A protein surface that mixes greasy side chains, exposed backbone and positive charge poses a problem of matching: a partner must cover the nonpolar patches without stranding the polar groups beside them. Here the surface belongs to a sulfurtransferase from a Gammaproteobacteria bacterium, and the partner is an 82-residue minibinder.

Target sequence: MALQLDKNGYLNDLEDWDEDAARQLAQLESIQLTEEHWELIELVRRYHMEFDHVPAMRPLVKWVKKIAGPGKGNSIYLHKLFPVSPARQLARISGLPKPTKCL

Starting binder: ETVEEFMLKYGFSEKEIKENLKGFEEKPPEDREVYFRILKRYVKFAKDPREFIRMFFRAIKENEEKFDLFLDLAEAYKEANQ

This is the structural model for those sequences.
């Protein structure tokens, strides 16, 4: 099924996101999704639901640390899973808007 | 390319490399690869690459939170120089 993406490669409509869309977006990022990736996808989508915006790197790290602990809520863990730019790659794969630099 | 070879290219002596890599050498190999990838990504945006490399490894030695804050600064410098 073809994705409808904007000019920056983000999903046009958040309601079109499902597990298959996430895998297709991850493939575009050269990432094979594992159980650990899905955990972070759930966490960032939950953040968006609660705060109505997408976290930049610092708030993302703090959120993951709060929910999943310091072993996962740190820059190295996030870069293991999302090697190029964790906040950006995670947001894209999760069907969320591009993170804002200031937030 | 190894971290040591990389640092030699920036003019570090073997003694300096040994001192900077203390603690880093004891990280799991997978973590060392991630740290090195991050270093290579950001060093090219530094005004003073040698100082950046020294601060990078110092942050690793101090603690996880200091390293996270260091990366925030590095990202800010990268974005400012876009």
């Amino acid at each position: 099924m073809a994705l409808q993406l904007d000019k920056n490669g983000y999903l046009n409509d958040l309601e079109d996101w499902d597990e298959d869309a996430a895998r297709q977006l991850a493939q575009l990022e050269s990432i094979q999704l594992t159980e650990e990736h899905w955990e972070l996808i759930e966490l960032v989508r939950r953040y968006h639901m609660e705060f109505d915006h997408v976290p930049a790197m610092r708030p993302l790290v703090k959120w993951v640390k709060k929910i999943a602990g310091p072993g996962k809520g740190n820059s190295i863990y996030l870069h293991k899973l999302f090697p190029v730019s964790p906040a950006r790659q995670l947001a894209r794969i999760s069907g969320l808007p591009k993170p804002t630099k200031c937030l | 390319e190894t971290v040591e070879e990389f640092m030699l290219k920036y003019g570090f002596s073997e003694k300096e490399i040994k001192e900077n890599l203390k603690g880093f050498e004891e990280k799991p190999p997978e973590d060392r690869e991630v740290y090195f990838r991050i270093l290579k990504r950001y060093v090219k945006f530094a005004k003073d690459p040698r100082e950046f490399i020294r601060m990078f490894f110092r942050a690793i030695k101090e603690n996880e939170e200091k390293f996270d804050l260091f990366l925030d600064l590095a990202e800010a410098y990268k974005e400012a120089n876009q």

All structures and effects on binding come from computation, and none has been measured. The binder initially lays helices 3 and 5 against the target's stretch from Asn74 to Val84, with helix 5 also reaching Arg58. Each step mutates the baseline, the best design so far, and is compared with it.

The first step, Ile38Phe, alters a helix 3 residue that rests on the target's His79. Predicted affinity falls. The ring reaches target Ile76 as well as His79, but binder Arg41 stops packing against target Val84, so the added bulk may disturb neighboring contacts.

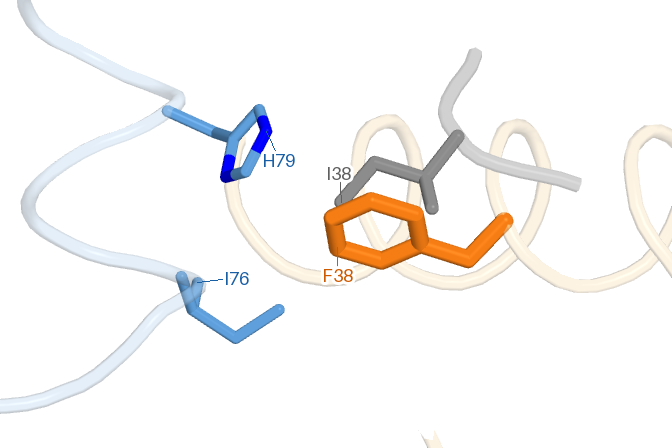
Ile38Phe beside target Ile76 and His79, with the old side chain gray, the new one orange and target residues blue. In every panel, a dashed line is a polar contact in that particular model; the text follows the consensus of the predictions, so the two can differ.

In helix 5, Phe67Asn + Asp68Pro replaces a ring lying against target Ile76 and a carboxylate at a position that hydrogen-bonds to target Ser75, backbone included. Predicted affinity falls sharply, and no reliable complex emerges. Lost nonpolar cover, lost hydrogen bonds or a proline-distorted helix could each be responsible.

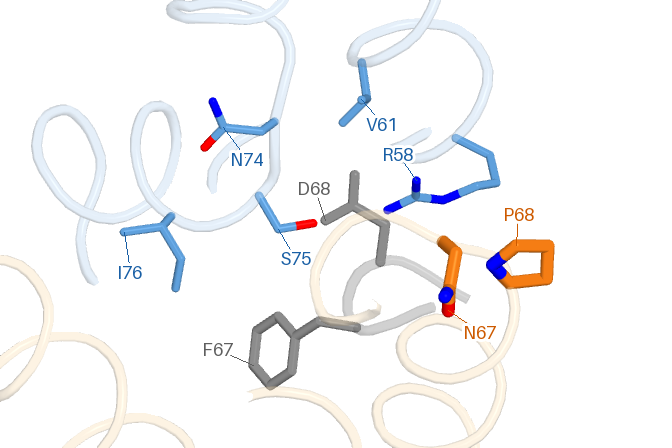
Phe67Asn + Asp68Pro laid onto the earlier pose, near target Asn74, Ser75 and Ile76.

Asp72Phe changes a helix 5 residue that packs against target Arg58 and forms a salt bridge with it. Predicted affinity rises, and Phe72 joins the baseline. The ring keeps the packing without the charge pair. Arginine offers a flat guanidinium group and a hydrocarbon stem, and covering these probably repays more than an exposed salt bridge does.

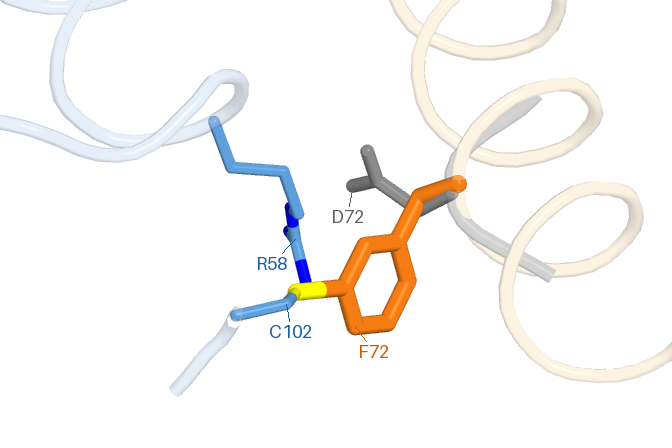
Asp72Phe with target Arg58 and Cys102.

Glu30Pro acts on a helix 3 residue that leans on target Lys80. The result is a fall in predicted affinity. Proline makes no lasting contact, although binder Asp31 now packs against the lysine. A long acidic side chain presumably suits this positive neighbor better.

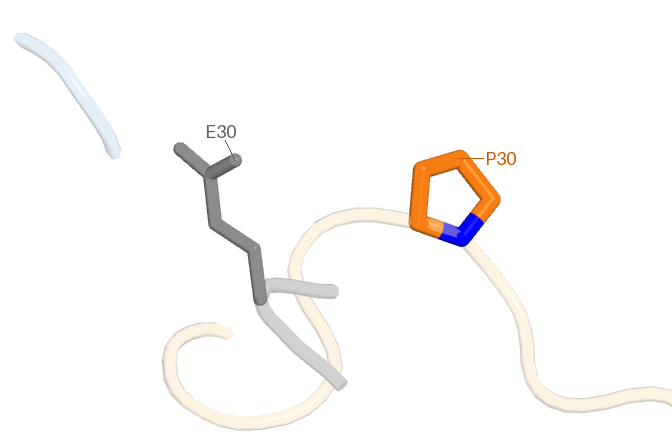
Glu30Pro, with the old binder laid onto the new pose and no target residue near enough to draw.

Tyr35Met + Phe67Tyr exchanges both aromatic residues that touch target Ile76. Predicted affinity falls steeply. Both replacements still touch the isoleucine, so the contacts alone do not explain the loss; the flexibility of methionine or the burial of a new hydroxyl may be costly.

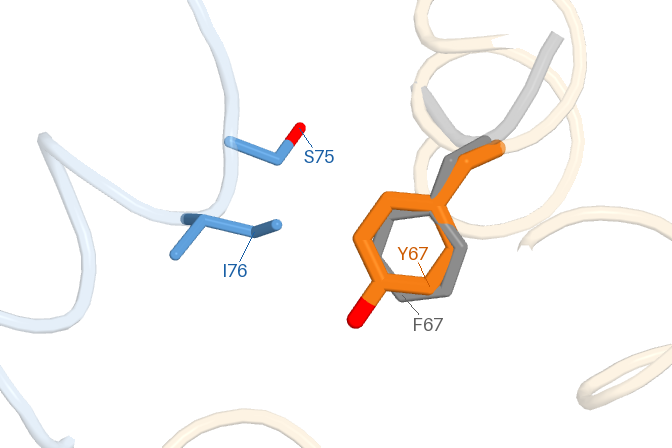
Phe67Tyr beside target Ser75 and Ile76.

Next, Arg37Leu + Ile38Ser replaces the arginine that hydrogen-bonds to the backbone of target His79 and the isoleucine that packs on the same residue. A large fall in predicted affinity follows, with no dependable placement of the binder. Leucine's side chain cannot donate a hydrogen bond and serine offers little packing surface, so both holds on His79 are probably compromised.

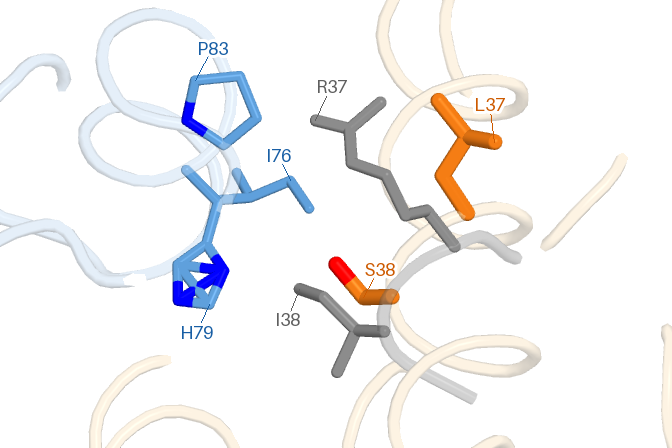
Arg37Leu + Ile38Ser near target Ile76, His79 and Pro83.

Tyr35Lys + Leu69Asp puts charges in place of a ring on target Ile76 and a leucine that only grazes target Arg58. Predicted affinity falls heavily, and the binding arrangement becomes uncertain. A charge is a poor partner for isoleucine, though removing the leucine might also unsettle the binder's fold.

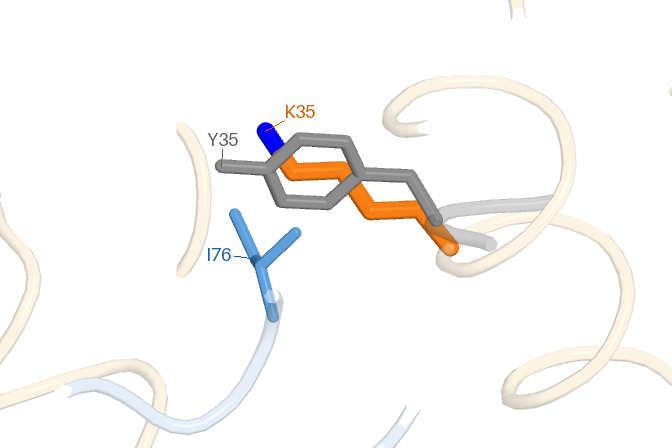
Tyr35Lys beside target Ile76.

Glu64Leu + Asp68Asn neutralizes two helix 5 acids, one resting on target Asn74 and the other hydrogen-bonded to target Ser75. Predicted affinity falls far below the baseline. Yet both new residues pack on Asn74, and Asn68 keeps the bonds to Ser75. Binder Glu79 gains a salt bridge to target Lys101, while binder Arg41 loses its bond to the target's Val84 backbone. The contacts hardly account for so large a loss, but a neutral amide may accept hydrogen bonds less strongly than a carboxylate.

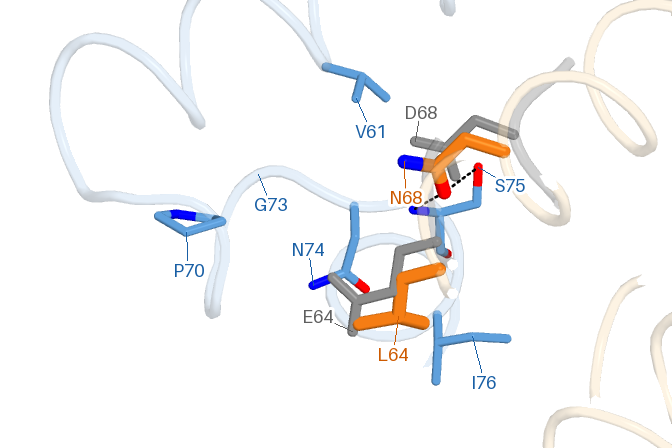
Glu64Leu + Asp68Asn near target Gly73, Asn74, Ser75 and Ile76.

Asp68Thr changes the partner of target Ser75 on its own. Predicted affinity falls sharply, leaving no trustworthy model of the complex. Together with the proline and asparagine variants, this suggests that the site needs both the shape and the charge of aspartate.

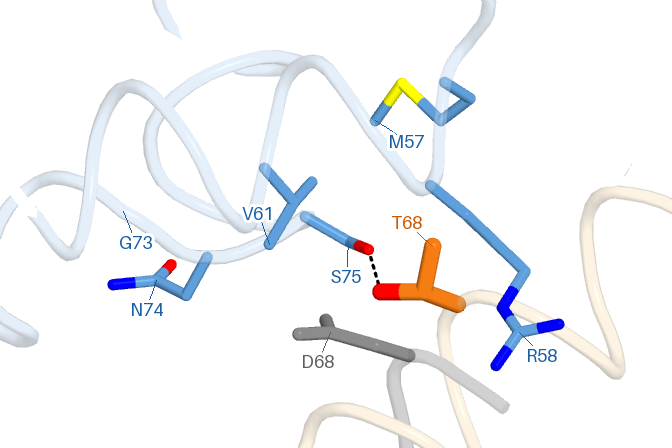
Asp68Thr near target Arg58, Asn74 and Ser75.

Arg37Lys + Leu71Ile alters the hydrogen-bond donor to the target's His79 backbone and a helix 5 leucine that brushes target Ser75 and His79. Here predicted affinity falls. Ile71 packs on Ser75, binder Asp68 reaches target Asn74, and binder Glu79 pairs with target Arg88. However, Lys37 finds no stable partner and binder Val34 leaves His79, so a looser hold on the histidine may outweigh the gains.

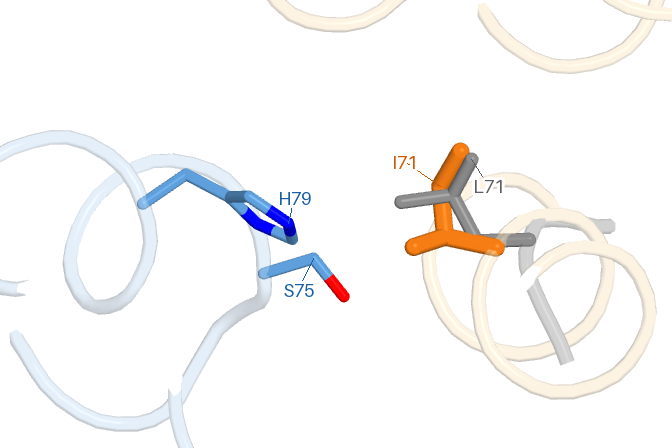
Leu71Ile beside target Ser75 and His79.

Val34Ser + Glu65Lys combines a helix 3 residue nestled among target Ile76, His79 and Lys80 with a helix 5 residue that has no steady contact. This pair makes predicted affinity fall. Ser34 touches only Ile76, and Lys65 of the binder remains unengaged. Binder Arg37 and Phe67 also lose their contacts with His79 and Ile76, respectively. Serine is probably too small, though the charge reversal may contribute.

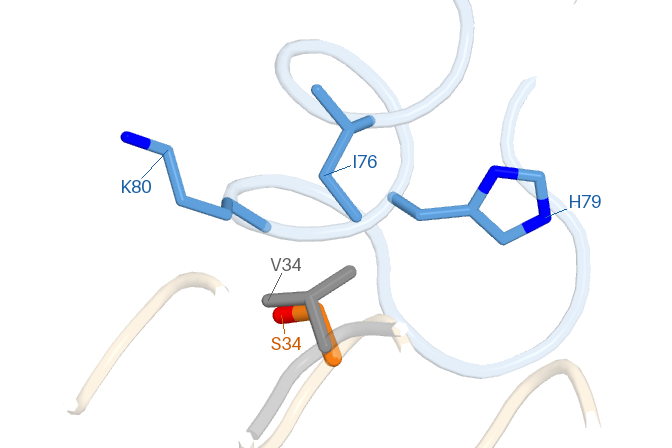
Val34Ser among target Ile76, His79 and Lys80.

Glu30Lys + Phe67His replaces the acid against target Lys80 and one of the rings against target Ile76. The fall in predicted affinity is large, and the binder has no convincing pose. Repulsion between lysines and a more polar ring beside isoleucine are both plausible causes.

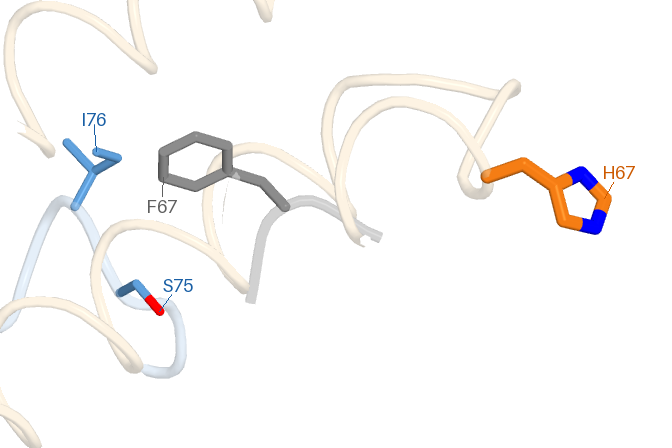
Phe67His laid onto the earlier pose, beside target Ser75 and Ile76.

Val34Thr + Arg41Gln changes the valine among target Ile76, His79 and Lys80, along with a helix 3 arginine that packs on target Val84 and bonds to the backbone of Pro83 and Val84. Predicted affinity rises, and both mutations are carried forward. Thr34 preserves the valine's contacts, probably because it shares the branched shape that serine lacks. Gln41 keeps only the bond to Val84, while binder Glu79 gains a salt bridge to target Arg88. Shedding positive charge near a basic surface may help, but neither mutation can be credited alone.

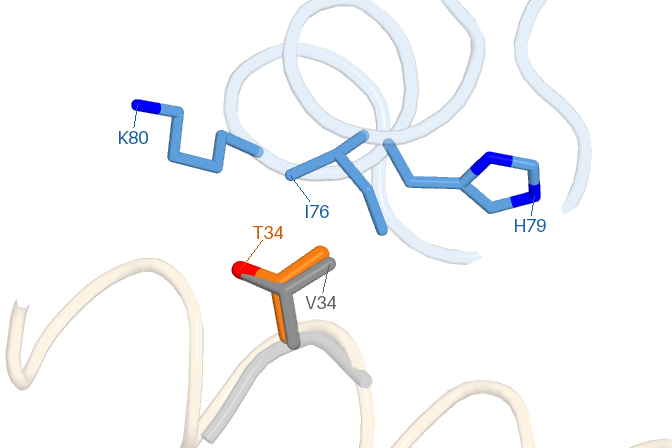
Val34Thr among target Ile76, His79 and Lys80.

Pro49Lys + Lys78Arg involves positions in helices 4 and 5 that make no persistent contact with the target. Predicted affinity holds about level, and the baseline stays. Lys49 remains out of contact, and Arg78 approaches the like charge of target Arg88 without evident net cost.

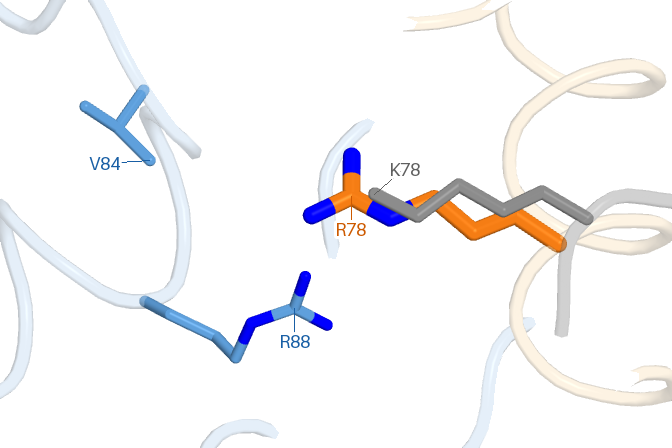
Lys78Arg near target Val84 and Arg88.

Tyr35Gln alters just one of the rings on target Ile76. Predicted affinity falls steeply, and no credible binding mode remains. Since the methionine and lysine variants also fare badly, the broad, rigid face of tyrosine seems to be what this spot requires.

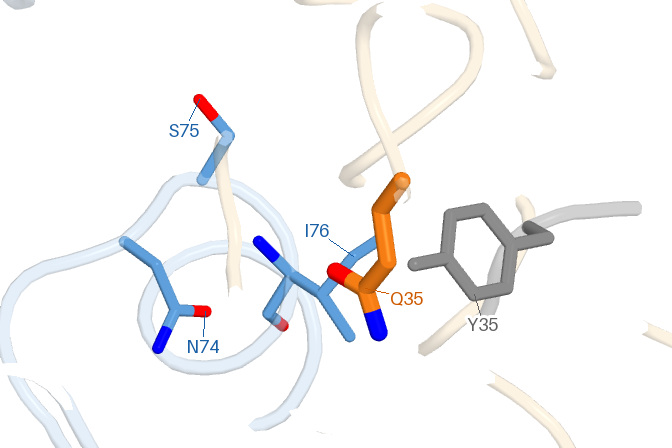
Tyr35Gln laid onto the earlier pose, near target Asn74, Ser75 and Ile76.

Arg37Lys + Leu73Phe changes the arginine, which now packs on target Pro83 besides bonding to the His79 backbone, and a helix 5 leucine with no regular target contact. Predicted affinity falls. Neither new residue engages the target. Binder Phe72 loses the contacts it has in the baseline with target Met57 and Val61, and the salt bridge from binder Glu79 to target Arg88 disappears. Lysine again seems unable to replace a guanidinium group, although Phe73 may share the blame.

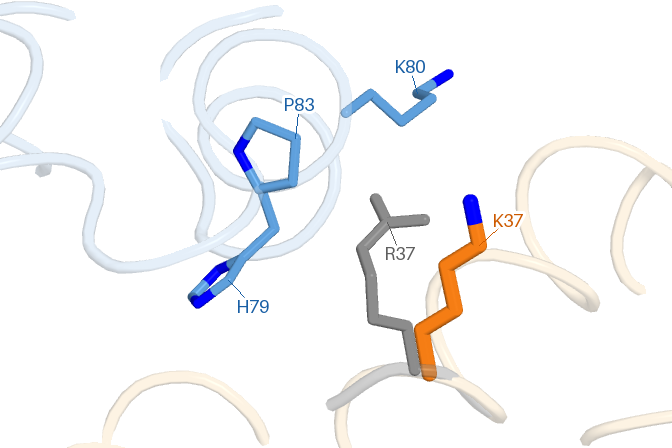
Arg37Lys near target His79, Lys80 and Pro83.

Val43Ala + Glu64Val trims a helix 3 residue that does not engage the target and replaces a glutamate that, in this baseline, packs on and hydrogen-bonds to target Asn74. Predicted affinity rises, so both enter the baseline. Val64 keeps the packing without the hydrogen bond, and Ala43 makes no steady contact. A compact nonpolar group may cover Asn74 with less cost in shed water, or Ala43 may act through the fold. The result also hints that Asn68 was the larger problem in the earlier pairing with Leu64.

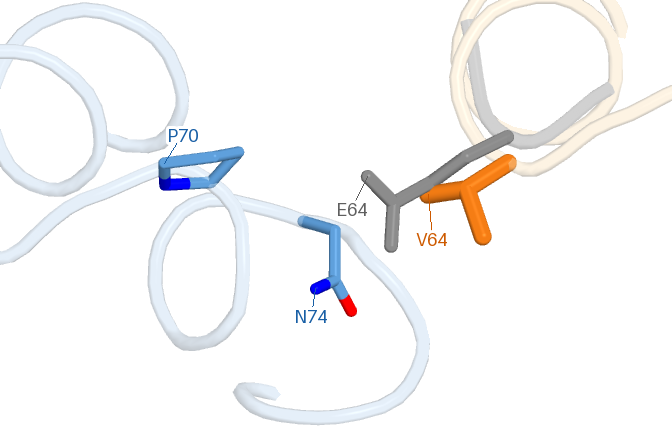
Glu64Val beside target Pro70 and Asn74.

Ile38Val + Phe45Tyr shortens the residue on target His79 and adds a hydroxyl to a helix 3 ring with no lasting target contact. Predicted affinity falls markedly, far below the baseline. Val38 still touches His79 and Tyr45 stays unengaged, but the binder shifts on the target, perhaps to close a small gap.

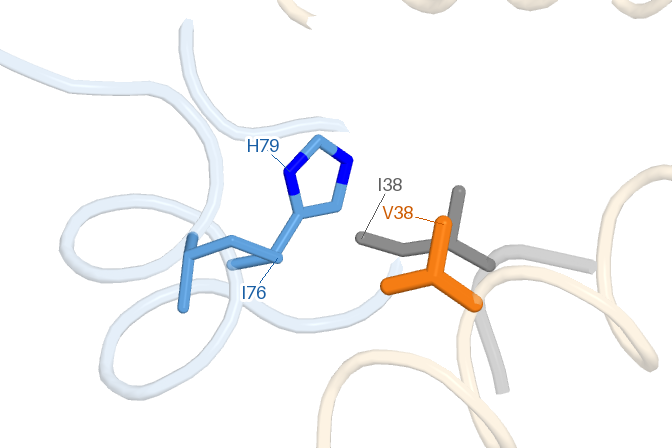
Ile38Val beside target Ile76 and His79.

Ile38Val alone removes one carbon from that same contact with target His79. Again predicted affinity falls sharply. The contact survives and the binder moves, showing that Tyr45 is not needed for the loss. With larger and smaller replacements both faring poorly, isoleucine appears to fit this space closely.

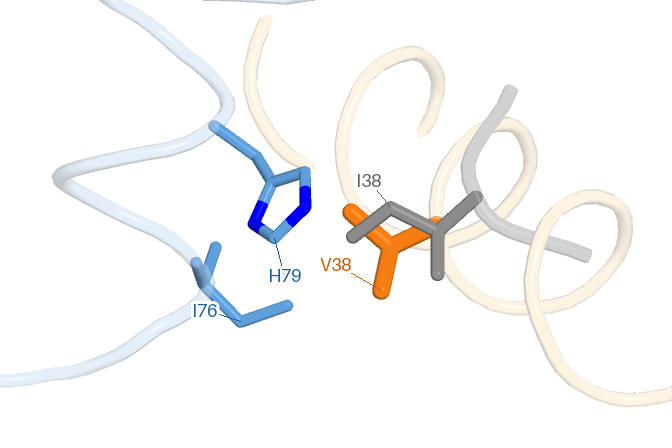
Ile38Val as a single mutation, with target Ile76 and His79.

The best design carries Val34Thr + Arg41Gln + Val43Ala + Glu64Val + Asp72Phe. Its predicted affinity is far above that of the starting binder, and its interface is modelled with confidence.

Final binder: ETVEEFMLKYGFSEKEIKENLKGFEEKPPEDRETYFRILKQYAKFAKDPREFIRMFFRAIKENVEKFDLFLFLAEAYKEANQ

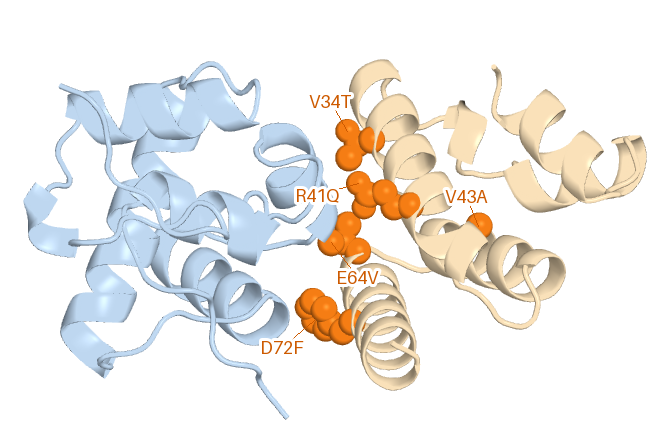
The final complex, with the target pale blue, the binder pale orange and the mutated side chains as orange spheres.

The predictions favor a closely fitted cover for target Ile76 and His79, made of binder Tyr35, Phe67, Ile38 and a small branched residue such as threonine at 34. Beside it, they favor Asp68 for hydrogen bonding to target Ser75, and an aromatic ring at 72 across target Met57, Arg58 and Val61. At the edges, the preferred design has Val64 on target Asn74 and Arg37 on target Pro83, with acids facing lysines: binder Glu30 and Asp31 at target Lys80, and binder Glu65 at target Lys65. The changes to avoid, on these predictions, are more polar or flexible substitutes for the rings on Ile76, resizing residue 38, shrinking residue 34, proline at 30, and replacing Asp68 or Arg37, even with a close chemical relative.